# Side-chain swaps in a minibinder against a NuiA-like protein

The starting design is a 69-residue, three-helix minibinder lying mainly along the N-terminal helical region of its target, the sugar-non-specific nuclease inhibitor NuiA-like protein from *Pontibacter mangrovi*. All structures and outcomes here come from a prediction model, and real binding may differ.

Target sequence: MPSSRQQATTYFRLFQTKLKTLLSQKSILDQPDKPTTNHHNKGMTNVAIMQRLQELTHGLFFMSESDYPLEVVEFDKVEAAELSDAEVKQMAGQPSDAKVEAVDLAYFLRNMTKAAPEADDAAKQIAERYQVLQAYMEQHLRDVKVFRVGRREVVALAIGILPEGGYGGFKTIVIET

Starting binder: PPLSPEELRWIARVVRRLPKGRSQRIVYRQYARFIRETMAQAPPSERRDFMAFYRREFAALVAELAREQ

Folding the sequences together gives this model.
Amino acid sequence: MPSSRQQATTYFRLFQTKLKTLLSQKSILDQPDKPTTNHHNKGMTNVAIMQRLQELTHGLFFMSESDYPLEVVEFDKVEAAELSDAEVKQMAGQPSDAKVEAVDLAYFLRNMTKAAPEADDAAKQIAERYQVLQAYMEQHLRDVKVFRVGRREVVALAIGILPEGGYGGFKTIVIET
Amino acid sequence: PPLSPEELRWIARVVRRLPKGRSQRIVYRQYARFIRETMAQAPPSERRDFMAFYRREFAALVAELAREQ
């Protein structure tokens, strides 16, 4: 009988073959994982929200001059006061002289939540995923803002206040000229 | 079961060696799905060893793909 290591090797070889086939194709019309829509009951916990954000952002990239994945972030801030530029820079991992600006989540995602009428099905599904993500964040987080930190390589923190305190959301990198 | 944020960040970092756009998205999505599915089926006692093995193999595969562009 094959060992556990031999079985793992076999699974990885099958994955590798499948991956190379997919990469060689000009376009992929395959459906992503079926979206799961769960209406949340009252009393959502931070853990549940952060887990759902992880699911909603999985495999999403913010498309700019260079595409960067969305990464879920959580910050244990006890004060509900407005975040200072210094706090935002620290949260973004940026130097103290970095530029900071804030925009609305809808504005930040305006080009991700729309697909051209001629777009293929994959592009339309990505736009739908962003629409779900935006709605979820607006429903479950308070005072959602997107902090854009830096120039050229802009760190974008899309965060709002979690129901049990602290901030949750996602981070990505936006490349601008 | 969902992957941890740390695992997803690592995958994202690895795939950046590939050309921007379609290649990164396909490889990210396919590996994340593979790991989620195989870890769900793996005995709990073996999951750490399987994950360690798959991480090494995936990094090597991405390095190979990056050299072939």

Binder helices 2 and 3 cover the target's Phe12, Phe15, Leu19 and Leu23, while helix 1 touches target Tyr68. Each step makes swaps in the incumbent, the best design so far, and is compared with it.

## p.Phe34Ile + p.Phe50His

What follows from replacing a phenylalanine in each of helices 2 and 3?

The result is a predicted loss. Ile34 keeps target Tyr11 and Phe15 but loses Phe12, as does binder Phe58. His50 adds a hydrogen bond to target Ser4. Thinner aromatic packing may be the cost, though neither swap is isolated.

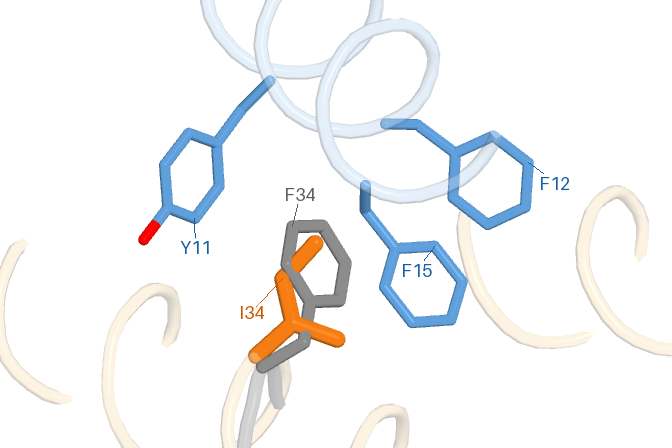
The p.Phe34Ile site with target Tyr11, Phe12 and Phe15, showing the old side chain in gray, the new in orange and target residues in blue. In every panel, a dashed line is a polar contact in that particular model; some don't hold up in repeat predictions, and the text doesn't count them.

## p.Lys20Arg

Does it matter which basic residue occupies the loop after helix 1?

Here the prediction is essentially unchanged. Lys20 hydrogen-bonded to the target's Ser64 backbone and lay against Glu65 through Asp67. In a shifted pose, Arg20 only grazes target Asp33. The starting design stays.

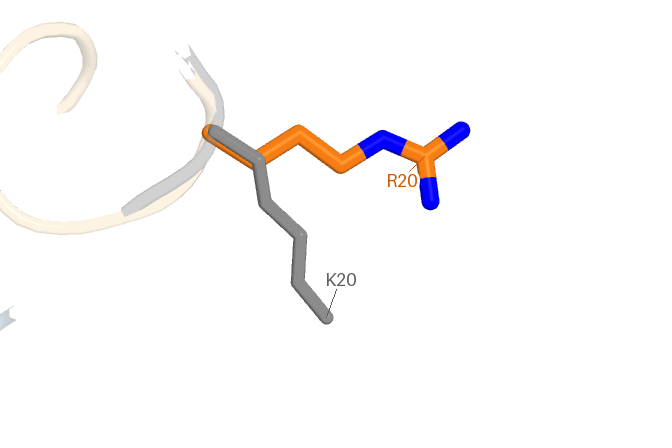
The p.Lys20Arg site, with no target residue close enough to draw.

## p.Gln24Arg

What about adding a positive charge early in helix 2?

The variant comes out level in the prediction. Gln24 hardly reached target Asp67, and Arg24 finds no steady partner as the pose shifts. The swap is dropped.

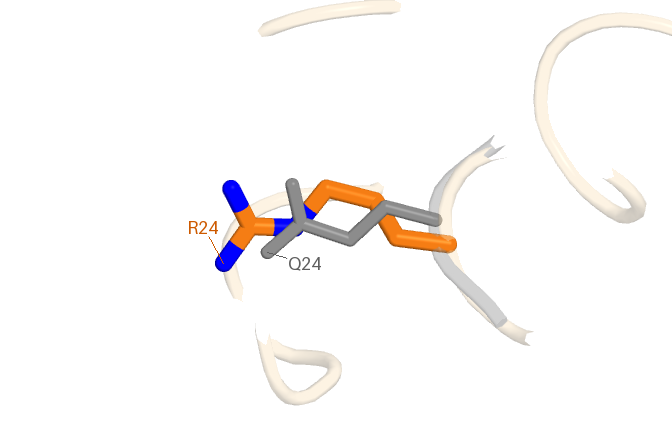
The p.Gln24Arg site, with no target residue within drawing range.

## p.Leu8Tyr + p.Phe50Arg

How do tyrosine in helix 1 and arginine in helix 3 fare together?

They bring a large predicted gain and form the new incumbent. Leu8 had no steady contact, whereas Tyr8 rests on target Gln54. Arg50 keeps the phenylalanine's packing on target Ala8 and hydrogen-bonds to Ser4 and Gln7, suiting that polar helix end.

The binder also resettles, bringing its Pro5 against target Glu55 and His58, and its Arg9 against Gln51. This new seat for helix 1 plausibly helps, but neither swap can take sole credit.

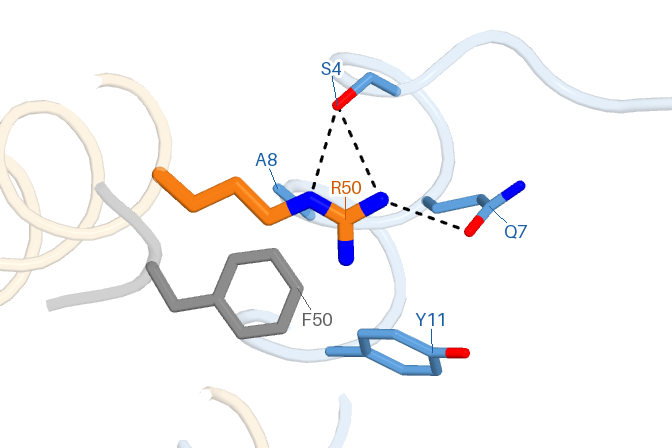
The p.Phe50Arg site with target Ser4, Gln7, Ala8 and Tyr11.

## p.Lys20Arg

How does this loop swap behave in the new incumbent?

It comes out ahead in the prediction and is carried forward. Lysine and arginine both lie against target Thr45, so the contacts leave the gain unexplained. Arginine's broader tip may suit the loop's new surroundings, which would fit its earlier lack of effect.

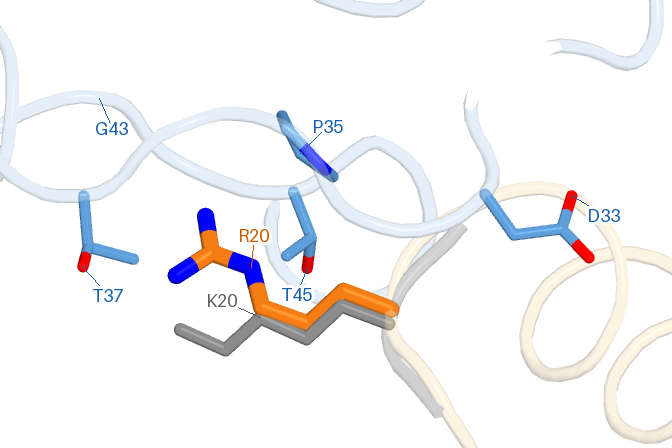
The p.Lys20Arg site with target Asp33, Pro35, Thr37, Gly43 and Thr45.

## p.Phe53Arg + p.Glu57Ile

What happens when neighboring turns of helix 3 change together?

The predicted loss is large. Phe53 covered target Arg5, Ala8 and Thr9, and Glu57 leaned on Phe12. The variant cannot be placed reliably, so its contacts are unknown. Putting arginine near target Arg5 is one possible liability.

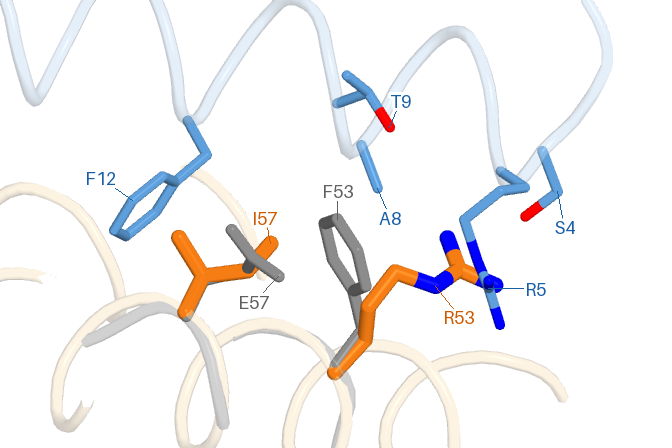
The p.Phe53Arg + p.Glu57Ile variant laid onto the earlier pose, with target Ser4, Arg5, Ala8, Thr9 and Phe12.

## p.Glu46Leu + p.Phe58Ser

And if helix 3 trades an acid for leucine and a ring for serine?

This pair falls far behind in the prediction. Leu46 cannot make the glutamate's hydrogen bond to target Ser4. Phe58 only brushed target Phe12 and Phe15, but may have supported the binder's own fold. Helix 1 slides from target Gln54, Glu55 and His58 toward Tyr68 and Pro69.

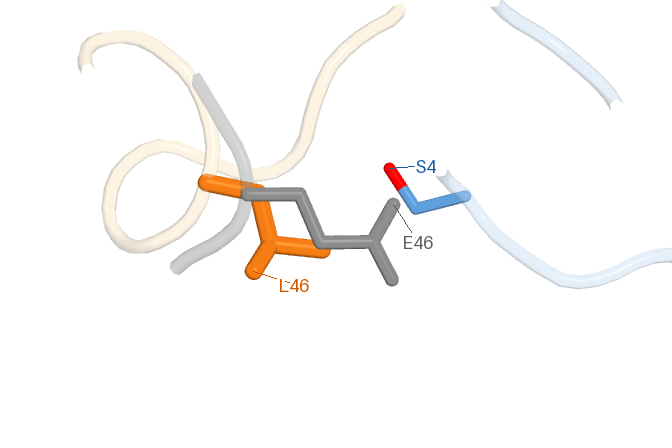
The p.Glu46Leu site with target Ser4.

## p.Arg20Asn + p.Ile26Pro

What do asparagine in the loop and proline in helix 2 do?

Together they give a heavy predicted loss. Asn20 loses target Thr45, and Pro26 keeps Leu23 but not Leu22. Proline may also distort the helix. The pose shifts, and binder Pro5 and Tyr8 lose their partners.

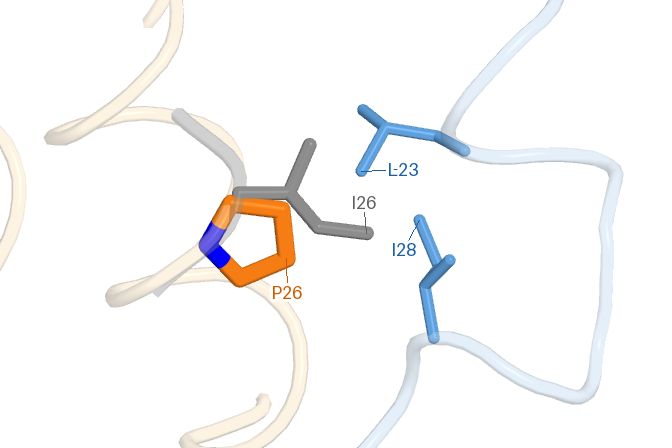
The p.Ile26Pro site with target Leu23 and Ile28.

## p.Arg9Gln

How does a neutral polar residue serve at this helix 1 position?

It comes out well behind in the prediction. Gln9 still lies on target Gln51, but the salt bridge to Glu55 becomes a hydrogen bond. With little else changing, the charge pairing appears important.

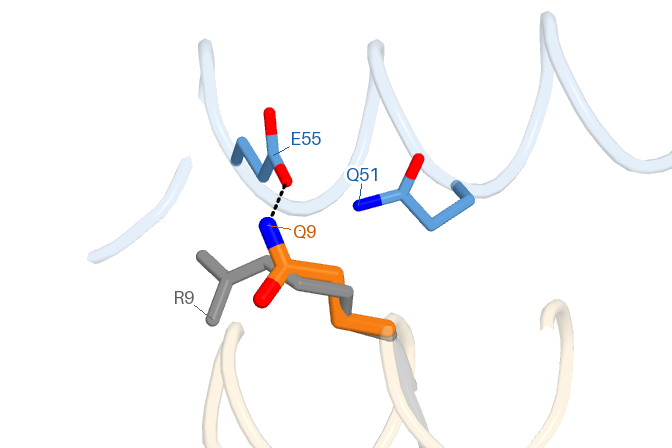
The p.Arg9Gln site with target Gln51 and Glu55.

## p.Ile26Glu + p.Phe53Asp

What is the effect of putting acids into helices 2 and 3?

A large predicted loss follows. Asp53 gains a salt bridge to target Arg5 but gives up the ring's packing on Ala8 and Thr9. Glu26 sets a charge against target Leu22 and Leu23, probably a poor match. Binder Pro5 and Tyr8 again lose their contacts as the pose moves.

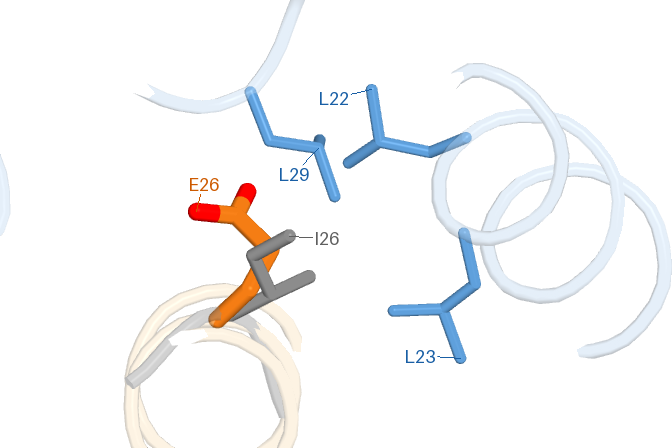
The p.Ile26Glu site with target Leu22, Leu23 and Leu29.

## p.Phe34Arg + p.Phe58Gln

How do polar residues compare with these rings in helices 2 and 3?

They trail by a wide margin in the prediction, and no dependable pose emerges. Phe34 had nestled among target Tyr11, Phe12 and Phe15, with Phe58 at the fringe. This aromatic patch probably prefers nonpolar cover, though the two effects cannot be separated.

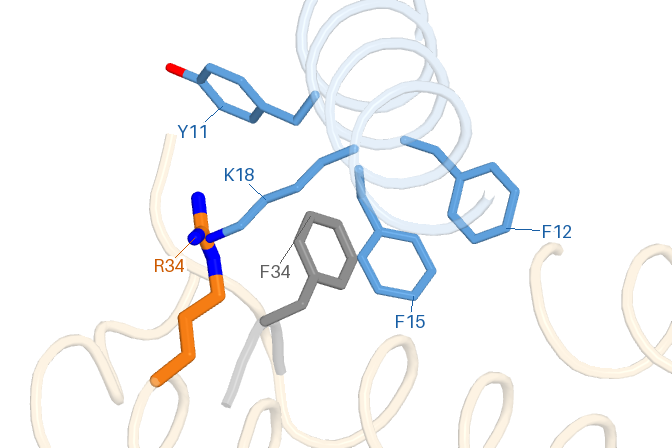
The p.Phe34Arg site laid onto the earlier pose, with target Tyr11, Phe12, Phe15 and Lys18.

## p.Gln30Ile

What does a hydrophobic residue do midway along helix 2?

It produces a large predicted loss. Ile30 keeps the glutamine's contacts with target Leu19 and Leu22 and adds Phe15. However, the pose shifts, separating binder Pro5 from target Glu55, Ala12 from Gln51 and Arg20 from Thr45. Extra local packing seems to cost the wider fit.

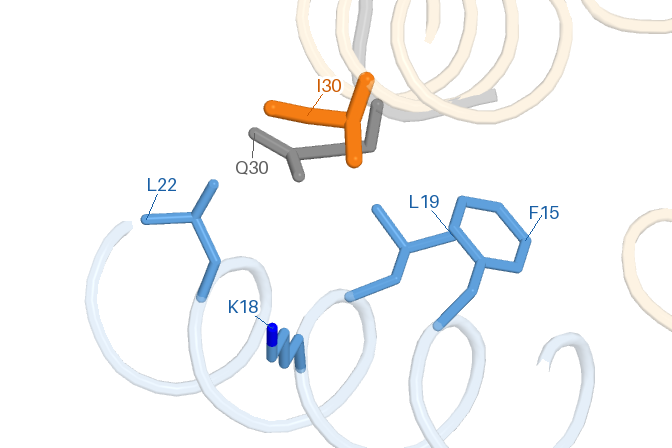
The p.Gln30Ile site with target Phe15, Lys18, Leu19 and Leu22.

## p.Arg20Ile

What if the loop carries a branched, nonpolar residue?

The design lands far behind in the prediction. Ile20 loses target Thr45, and in the altered pose binder Arg22 loses its hydrogen bonds to the Leu22 and Leu23 backbone. Together with the asparagine variant, this suggests position 20 needs length, positive charge or both.

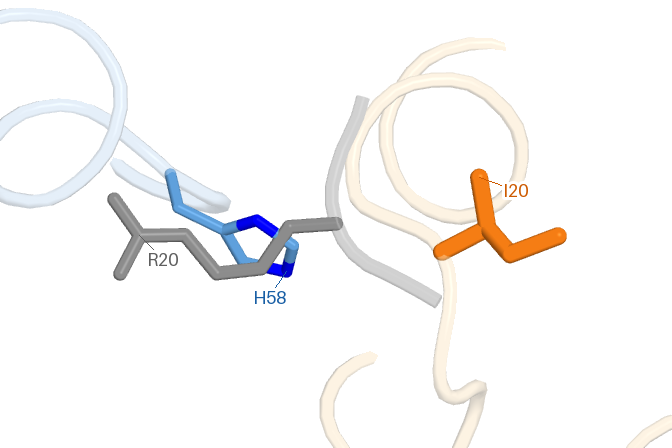
The p.Arg20Ile site with target His58.

## p.Pro5Lys + p.Gln24Met

How do swaps near the starts of helices 1 and 2 combine?

They add up to a steep predicted loss. Pro5 sat on target Glu55 and His58, whereas Lys5 forms a salt bridge with Asp143. Gln24 skimmed target Thr45 and Val47, while Met24 meets Val78. These new contacts belong to a displaced pose, in which binder Tyr8 and Arg9 lose their partners.

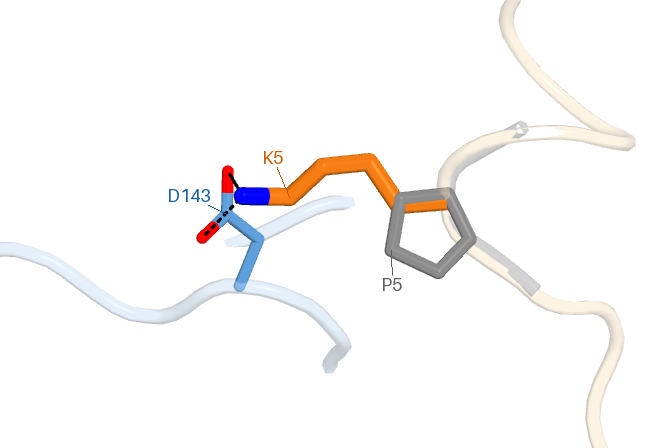
The p.Pro5Lys site with target Asp143.

## p.Arg22Ala

What comes of trimming this helix 2 arginine to a methyl group?

The predicted loss is severe. Arg22 hydrogen-bonded to the backbone of target Leu22, Leu23 and Gln25, where a helix ends and typically exposes carbonyl oxygens. Ala22 merely touches target Asp30, and its side chain cannot donate such bonds.

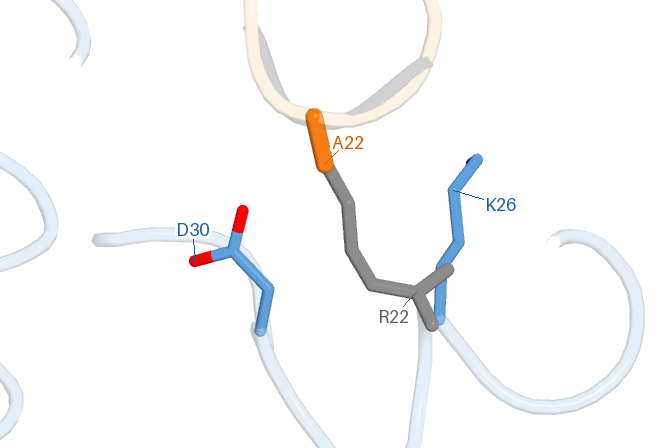
The p.Arg22Ala site with target Lys26 and Asp30.

## p.Arg22Val

How does valine do in the same place?

It too comes out far behind in the prediction. Val22 touches target Leu23, but the backbone hydrogen bonds vanish and binder Pro5 and Tyr8 lose their contacts in a shifted pose. Both replacements point to arginine's hydrogen bonding as what matters.

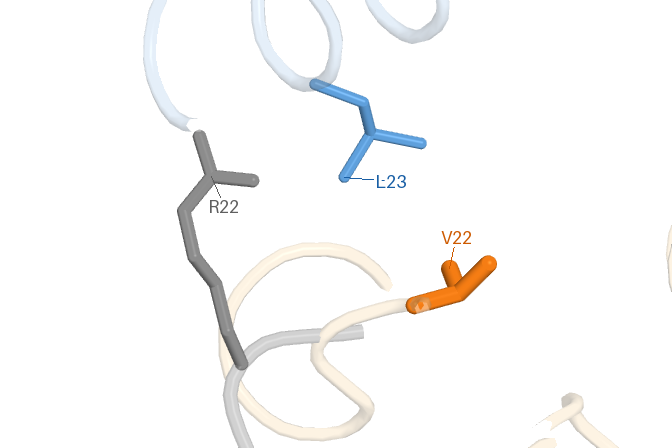
The p.Arg22Val site with target Leu23.

## p.Ile26Val

Does one carbon fewer make a difference in helix 2?

Yes, it brings a large predicted loss. Val26 reaches target Leu23 but no longer Leu22. The pose shifts, breaking binder Arg25's salt bridge to target Glu164 and taking Ala12 and Tyr28 off Gln51. With the proline and glutamate variants, this suggests a need for both reach and nonpolar character.

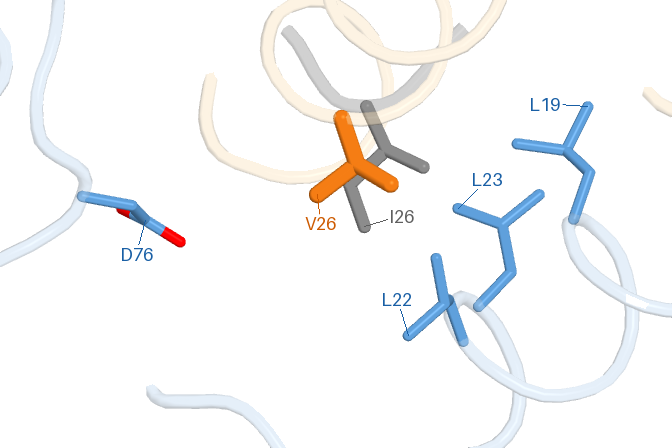
The p.Ile26Val site with target Leu19, Leu22, Leu23 and Asp76.

## The final design

The overall best carries p.Leu8Tyr + p.Lys20Arg + p.Phe50Arg. It comes out far ahead of the start in the prediction, with a confidently modelled interface.

Final binder: PPLSPEEYRWIARVVRRLPRGRSQRIVYRQYARFIRETMAQAPPSERRDRMAFYRREFAALVAELAREQ

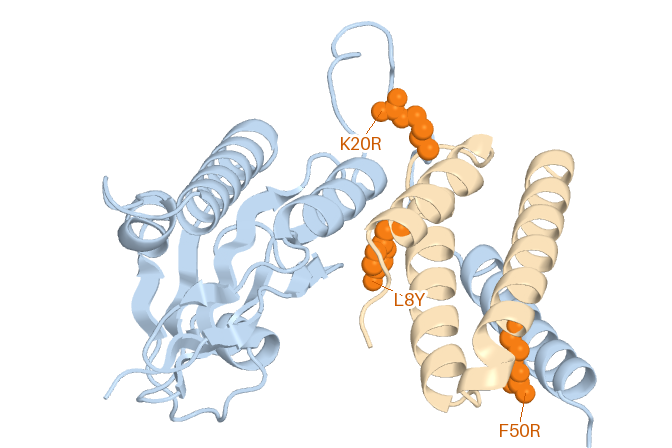
The final complex, with the target pale blue, the binder pale orange and side chains that differ from the start as orange spheres.

## What this target wants

The predictions favor a nonpolar center: binder Ile26 against target Leu22 and Leu23, Phe34 among Tyr11, Phe12 and Phe15, and Phe53 over Ala8 and Thr9. The case for those rings rests on paired swaps.

Around that center they favor arginines: binder Arg22 at the target's helix end, Arg9 paired with Glu55, and Arg20 beside Thr45. They also favor Tyr8 on target Gln54 together with Arg50 at Ser4 and Gln7, alongside the retained Pro5 and Glu46.

They disfavor shortening Ile26, replacing Arg9, Arg20 or Arg22 with shorter neutral residues, putting charges in the nonpolar center, and exchanging Gln30 for isoleucine. In these models, an extra contact seldom compensates for unseating helix 1 from the target's Gln51 to His58 stretch.